Client: How does a minibinder grip a site where oily and aromatic side chains lie among charged ones? My target is a bacterial DUF2313 domain-containing protein, possibly just one domain of it.

Target: MNEYKLMIAPFHHNGFRSLSKKQAEESFHWYVGQSKERIEQLYEYAQSTGGAAFLCEYTPDSLIELWNWFETQIDMVAKSEEEYQAELKQFPEWMHDSISKKRFSVRTLAITTDISFYFAETFIKHNPMVRWGYFTKPKNEVSVNMPVLLGFRSNMKLDPRRIVSVCASESSEQHDKNRLRNAYRTWTKYTAETTPNIADTFRL

Starting binder: MGKLSIIEMASLFFSELSSDEKSIGKKFFEYLRKNGLFSSSKLSDDEIDEVIDFLKKLIEYEDNKRFSFLFR

Folding the sequences together gives this model.
Amino acid sequence: MNEYKLMIAPFHHNGFRSLSKKQAEESFHWYVGQSKERIEQLYEYAQSTGGAAFLCEYTPDSLIELWNWFETQIDMVAKSEEEYQAELKQFPEWMHDSISKKRFSVRTLAITTDISFYFAETFIKHNPMVRWGYFTKPKNEVSVNMPVLLGFRSNMKLDPRRIVSVCASESSEQHDKNRLRNAYRTWTKYTAETTPNIADTFRL
Amino acid sequence: MGKLSIIEMASLFFSELSSDEKSIGKKFFEYLRKNGLFSSSKLSDDEIDEVIDFLKKLIEYEDNKRFSFLFR
Repeated sequence: MNEYKLMIAPFHHNGFRSLSKKQAEESFHWYVGQSKERIEQLYEYAQSTGGAAFLCEYTPDSLIELWNWFETQIDMVAKSEEEYQAELKQFPEWMHDSISKKRFSVRTLAITTDISFYFAETFIKHNPMVRWGYFTKPKNEVSVNMPVLLGFRSNMKLDPRRIVSVCASESSEQHDKNRLRNAYRTWTKYTAETTPNIADTFRL
Repeated sequence: MGKLSIIEMASLFFSELSSDEKSIGKKFFEYLRKNGLFSSSKLSDDEIDEVIDFLKKLIEYEDNKRFSFLFR
């Protein structure tokens, strides 16, 4: 099987910030509800495309062989001149040297999304205080209305899609099969308290 | 060489820090200055807020691009 089915929402919106509270709730439940089927496709596709070493065991170490396979799947396409020029207009001129003329193919983005589901479910399995969630306010906060992982210290929010996307961008420049597993380890540091909260300290 | 884009660096700084936006804004400013994008050696509180606002716009832009295929 060489075709990678895209995950397409059964509803339309023009970006997460503009979602109403009801739209954010519907988007969240739809998105998280896709997780099982997306991970199943990811596993089956990896098995048929040279990723047999990825065992889909939901362990941090399983991220190594998943990423090693994913690095063979990265597909970059040239932006059209229209697309590139329109993108430049979104940024001040001093940033223009930093705007890439290439982007990930839609297939690569779909695979990174499915890897982010696997990353998130692996994280939840081993960190029971962590769970899927979303927030609708304040409207100017990063990740508003987006499905994220909650339960980290200091009310930090992990966006698994953003973590995987940064790893994918780094891997497009230089391979490192440990990259995603190392990101997992970094984020586990934010689930542990370095000191108990005040209530725990004075409990009893 | 394998230099992360400003957008990728913004996402990385935001992902690895507490919710203290001032601290995140200062680190992002130092990244910009080190890469020759600002000449000032210090920031006022208003300038830090402007950098934070810019950082948020970069992250939102990248998120919308990366999610766009999901929502037709």

Consultant: It has to cover the oily patches without stranding charges. The structures here are modeled, so every effect on binding is a prediction, not a measurement.

Client: The first step is E60Q/F71L/R72Q. The binder's Glu60 pairs with target Arg17, Phe71 lies against target Ala9, Phe11, His13 and Phe16, and Arg72 touches target Ile8.

Consultant: It ranks lower than the parent sequence, and no reliable pose emerges. Losing a salt bridge and an aromatic ring could both hurt, but their effects cannot be separated.

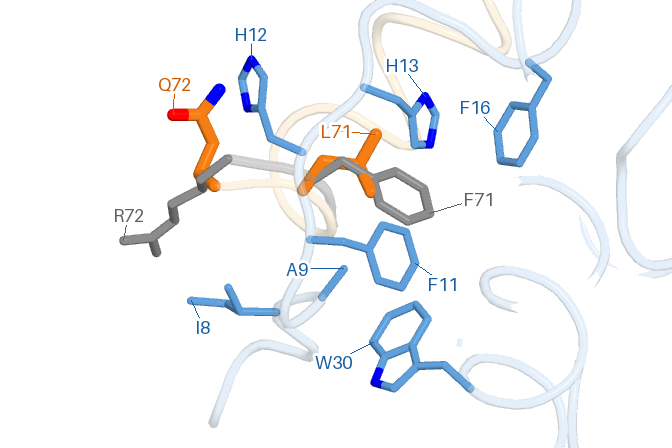
F71L/R72Q near target Ile8, Ala9, Phe11, His13 and Phe16, with old side chains gray, new ones orange and target residues blue. These views use one predicted model apiece and draw its polar contacts as dashes; the discussion ignores those that don't recur across predictions.

Client: What about Y61H/R66K? Binder Tyr61 rests on the target's Glu87, Gln90 and Phe91, while Arg66 hydrogen-bonds with its Arg161 and Ser169.

Consultant: Predicted binding is weaker, again with an uncertain placement. Histidine offers less surface than tyrosine, and lysine fewer hydrogen-bond donors than arginine; either might matter.

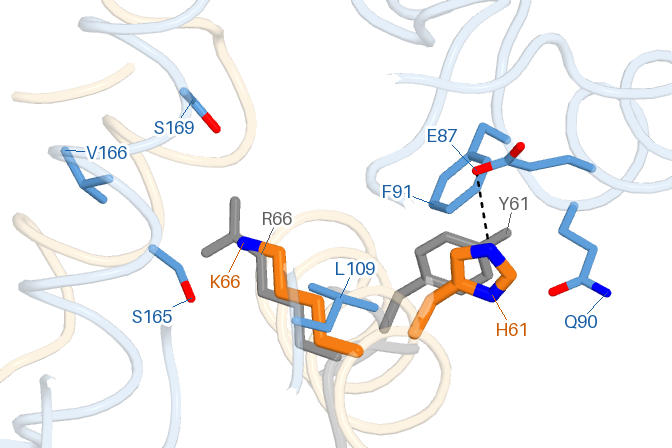
Y61H/R66K with target Glu87, Gln90, Phe91, Ser165 and Ser169.

Client: And F54I/N64H? In the binder's third helix, Phe54 covers target Pro92, Trp94 and Met95, and Asn64 grazes target Gly15.

Consultant: This ranks lower, with no dependable structure to inspect. Isoleucine may cover that oily patch less well, though the histidine could also be responsible.

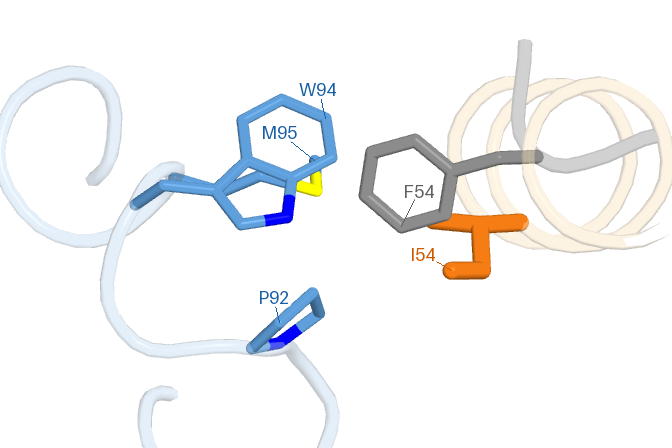
F54I beside target Pro92, Trp94 and Met95.

Client: Next is L12K/L17P/D63E. Binder Leu12 has no steady partner, and Leu17, in a loop, skims target Met156 and Tyr190. Asp63 touches the target's Met146 and pairs with its Arg162, close to its negative Asp159.

Consultant: Predicted binding is far stronger, so this becomes the parent sequence. Lys12 meets target Val166 and forms a salt bridge with Glu170. Pro17 settles against the target's Thr186, Trp187 and Tyr190, and Glu63 keeps the Arg162 pairing. Proline suits aromatic faces and may stiffen the loop, but the three changes share the credit.

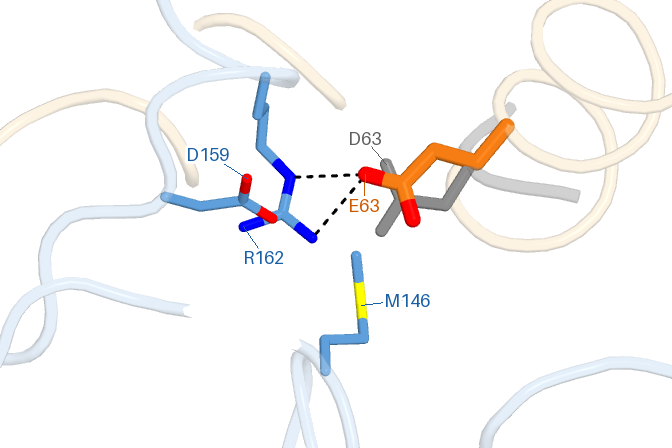
D63E among target Met146, Asp159 and Arg162.

Client: How does K3R/I6L/E8Y fare? Binder Lys3 brushes target Glu173, Ile6 contacts target Trp94, Met95 and Ser98, and Glu8 hydrogen-bonds to target Ser169.

Consultant: It ranks lower. Tyr8 gains a hydrogen bond to target Glu170, but Arg3 finds no stable partner, Leu6 loses Ser98, and the binder's Leu4 and Ile7 shed contacts. The binder's N-terminal end probably sits less snugly.

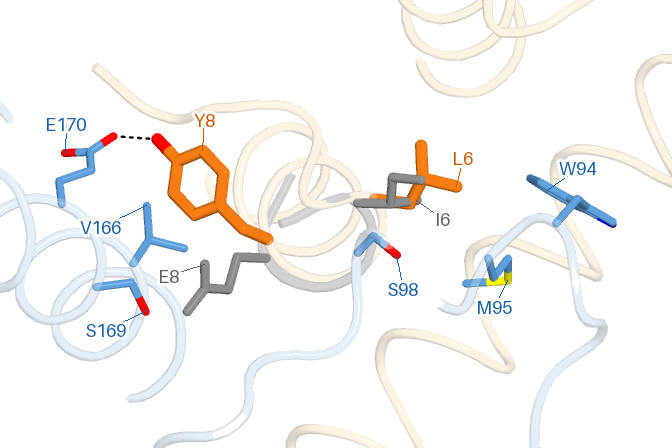
I6L/E8Y near target Trp94, Met95, Ser98, Ser169 and Glu170.

Client: Consider S15T/E63K/L70V. Binder Ser15 touches the target's Arg162, Ile163 and Trp187, Glu63 pairs with its Arg162, and Leu70 meets its Met7 and Ala9.

Consultant: That ranks far lower. Thr15 loses the backbone hydrogen bond to Trp187, Val70 shifts toward target Leu109, Ala110 and Thr113, and Lys63 puts a positive charge beside Arg162. Repulsion replacing attraction is a plausible contributor.

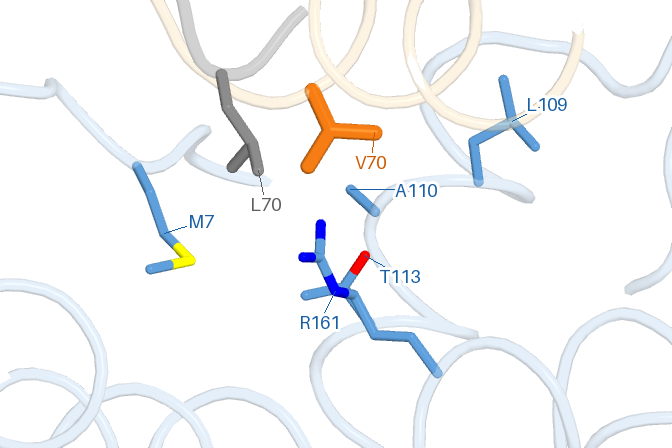
L70V with target Met7, Leu109, Ala110 and Thr113.

Client: What of F14L/S19Y/R66Q? Binder Phe14 touches target Val142, and Ser19 target Met156. Arg66 now lies along the target's Phe104 and Leu109, hydrogen-bonding to its Ser165 and Ser169.

Consultant: The ranking is about level, and the parent sequence stays. Leu14 keeps Val142, Tyr19 adds target Ser154 and Tyr190, and Gln66 hydrogen-bonds to target Arg161. These positions may be tolerant, or gains may offset losses.

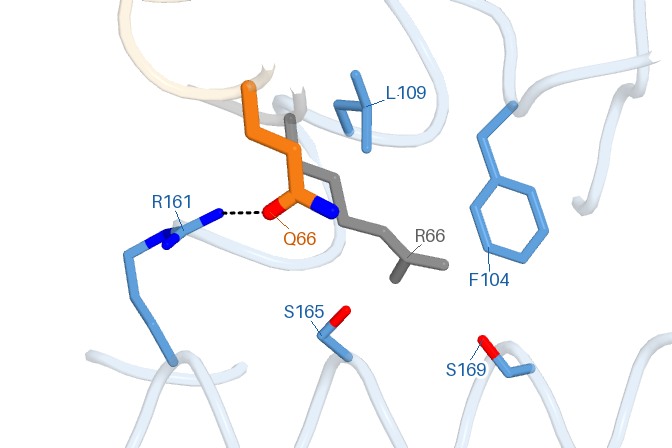
R66Q among target Phe104, Leu109, Arg161, Ser165 and Ser169.

Client: Then K3R/L58P. Binder Lys3 only skirts target Glu173, while Leu58, in the third helix, leans on target Phe91 and Met95.

Consultant: Weaker binding is predicted. Arg3 remains peripheral and Pro58 keeps both partners, so those contacts explain little. Proline might disturb the helix here, although K3R also appeared in an earlier step that ranks lower.

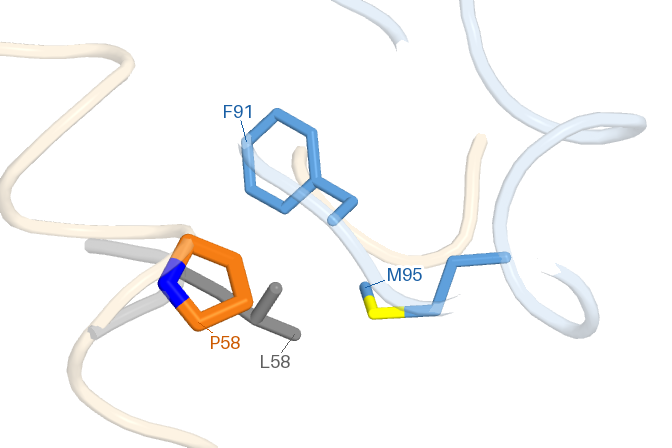
L58P against target Phe91 and Met95.

Client: How about I6R/E63K? Binder Ile6 sits on the target's Trp94, Met95 and Ser98, and Glu63 has its salt bridge to target Arg162.

Consultant: The pair ranks lower. Arg6 keeps those neighbors and adds a salt bridge to target Asp97, but Lys63 loses Arg162 and approaches target Arg17, another positive charge. Both steps containing E63K fall back, suggesting that this spot prefers an acid, though neither isolates it.

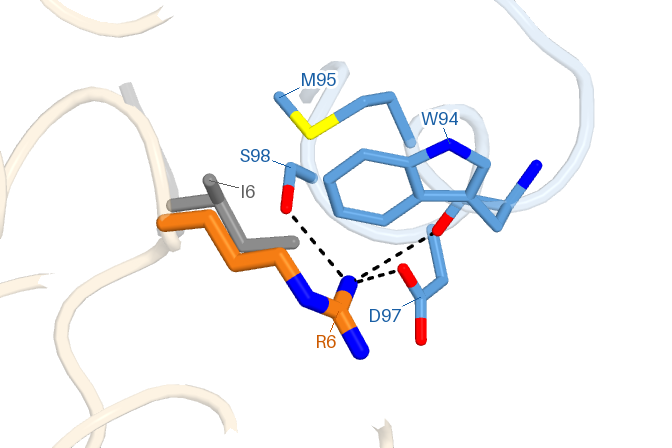
I6R beside target Trp94, Met95, Asp97 and Ser98.

Client: And Y61F/K65Y? Binder Tyr61 hydrogen-bonds to target Glu87 and touches target Phe91; Lys65 hardly reaches target Glu83 and Leu109.

Consultant: Predicted binding is essentially unchanged, so neither is kept. Phe61 still covers Glu87 and Phe91, suggesting that the ring matters more than the hydroxyl. Tyr65 gains the target's Arg103 and Phe104, with no evident net benefit.

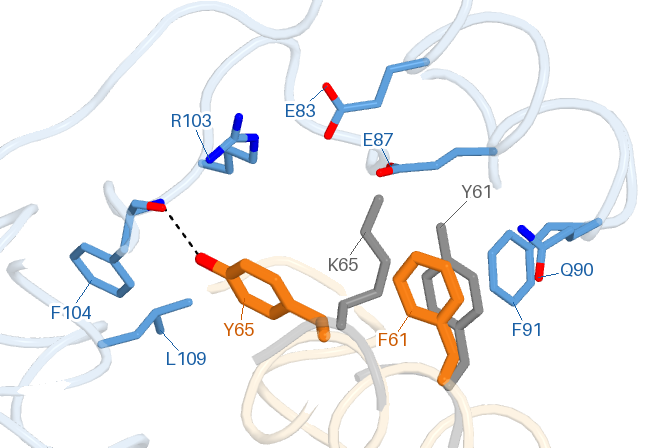
Y61F/K65Y near target Glu87, Phe91, Arg103, Phe104 and Leu109.

Client: Take S15Y/P17L/R66H. Binder Ser15 adjoins the target's Arg162, Ile163 and Trp187, Pro17 rests on its Thr186, Trp187 and Tyr190, and Arg66 bonds to its Ser165 and Ser169.

Consultant: Here predicted binding is far weaker. Leu17 has no lasting contact, Tyr15 turns toward target Val142 and Asp159, and His66 keeps only target Leu109. Losing the hold on Trp187 and Tyr190 probably contributes, consistent with the earlier gain when proline arrived.

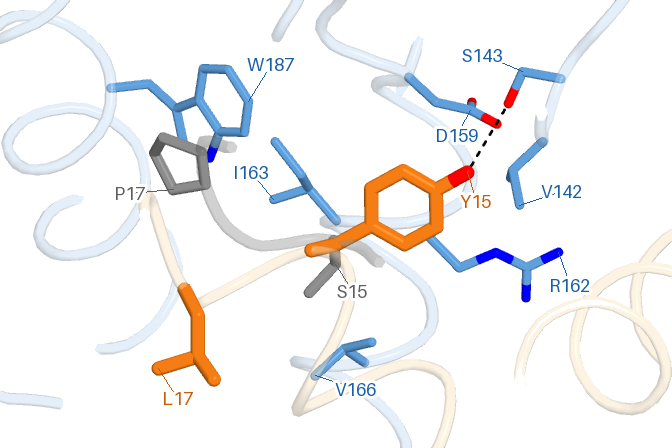
S15Y/P17L with target Val142, Asp159, Arg162, Ile163 and Trp187.

Client: What happens with S39P/I59P? Binder Ser39, in a loop, has no consistent partner, and Ile59, in the third helix, touches target Val142.

Consultant: This ranks higher and becomes the parent sequence. Pro39 reaches target Trp94, while Pro59 keeps Val142 and adds target Arg162. Extra packing or a stiffer backbone could account for it, and neither proline is tested alone. A proline within this helix is evidently not always ruinous.

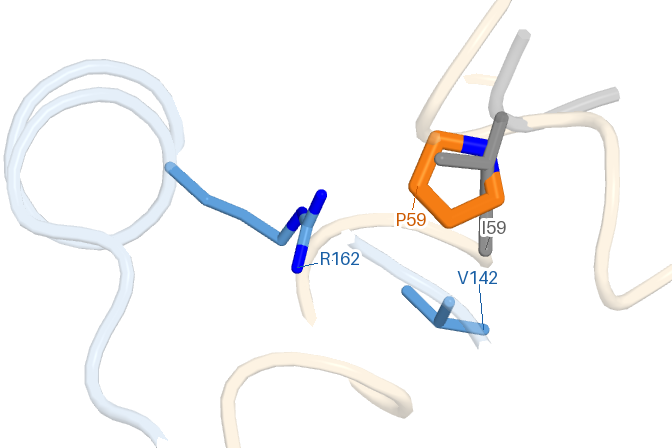
I59P beside target Val142 and Arg162.

Client: Now R66N/F71Y. In this parent sequence, Arg66 hydrogen-bonds to the target's Leu109 backbone, Thr112 and Thr113, and Phe71 touches its Ala9 and Trp30.

Consultant: The design ranks lower. Tyr71 leaves Trp30 and hydrogen-bonds to target His13, while Asn66 makes only glancing contacts. Asparagine may be too short to reach a hydrogen-bond partner. The binder's Ile6 and Phe54 also slip off target Trp94.

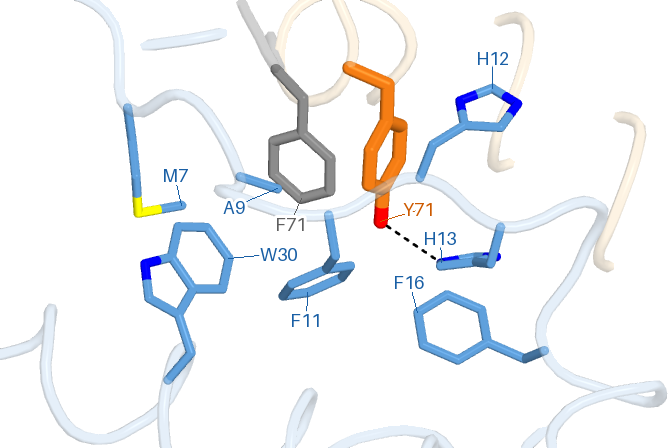
F71Y among target Ala9, Phe11, His13 and Trp30.

Client: And L37P/L70E? Binder Leu37, in a loop, just brushes target Trp94, and Leu70 nestles against target Leu109 and Ala110.

Consultant: Much weaker binding is predicted. Pro37 stays marginal, while Glu70 abandons that patch for target Leu6 and backbone hydrogen bonds with target Met7 and Ala9. A carboxylate probably suits the oily surface poorly, though the proline may contribute, as binder Phe54 loses Trp94 too.

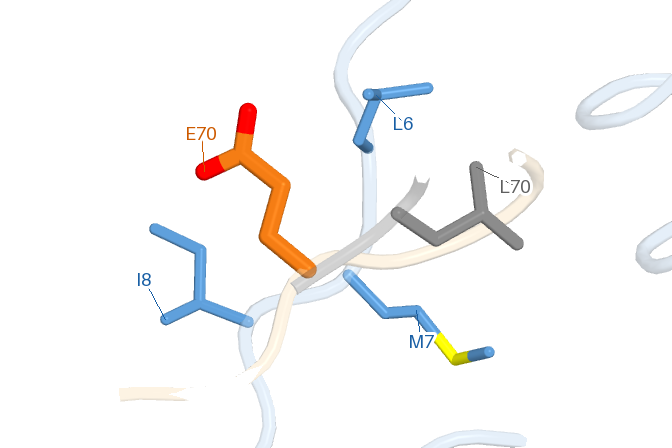
L70E near target Leu6, Met7 and Ile8, with the old binder overlaid on the new pose.

Client: What about K12E/E16M/F71Y? Binder Lys12 touches the target's Val166 and pairs with its Glu170, Glu16 grazes its Trp187, and Phe71 meets its Ala9 and Trp30.

Consultant: It ranks about the same, and the parent sequence stands. Glu12 keeps Val166 despite facing a like charge, so that salt bridge looks dispensable. Met16 stays peripheral, and Tyr71 lies on target Ala9, Phe11, His13 and Phe16. Tolerance of F71Y here points toward R66N as the earlier liability.

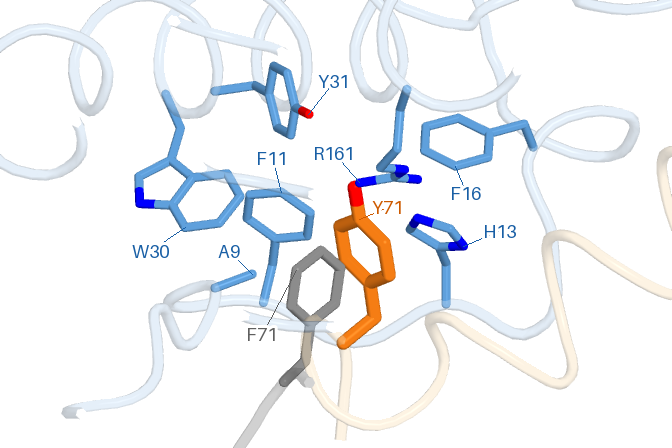
F71Y with target Ala9, Phe11, His13, Phe16 and Trp30.

Client: Which design is best overall?

Consultant: The one carrying L12K/L17P/S39P/I59P/D63E, which ranks far higher than the start and has a confidently predicted interface.

Its sequence: MGKLSIIEMASKFFSEPSSDEKSIGKKFFEYLRKNGLFPSSKLSDDEIDEVIDFLKKLPEYEENKRFSFLFR

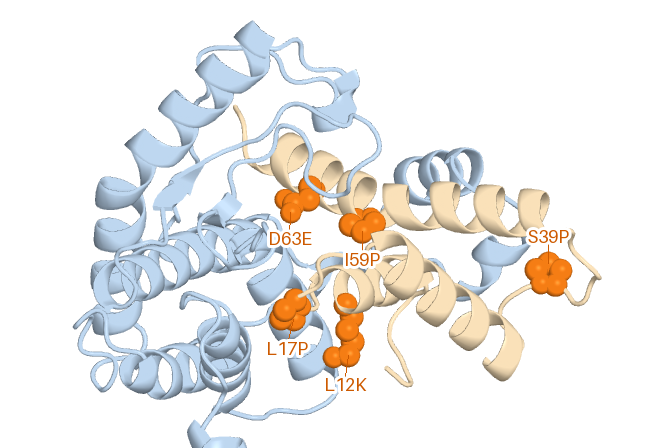
The final complex, target pale blue and binder pale orange, with side chains that differ from the start as orange spheres.

Client: So what does this target want?

Consultant: The predictions favor nonpolar cover for the target's Phe91, Trp94 and Met95, supplied by binder Ile6, Ile7, Pro39, Phe54 and Leu58, with an aromatic ring at 61. They favor binder Pro17 against target Trp187 and Tyr190, Pro59 by target Val142, Leu70 on target Leu109 and Ala110, and phenylalanine or tyrosine at 71.

The target's arginines appear to want acids: binder Glu60 for Arg17, and Glu63 for Arg161 and Arg162. Binder position 66 seems to suit a long hydrogen-bonding side chain, arginine or perhaps glutamine, while the charge at 12 looks flexible.

The predictions disfavor designs with lysine at binder position 63, glutamate or valine at 70, proline at 58, or a larger residue replacing Ser15. Every step combines changes, so each of these preferences remains an inference.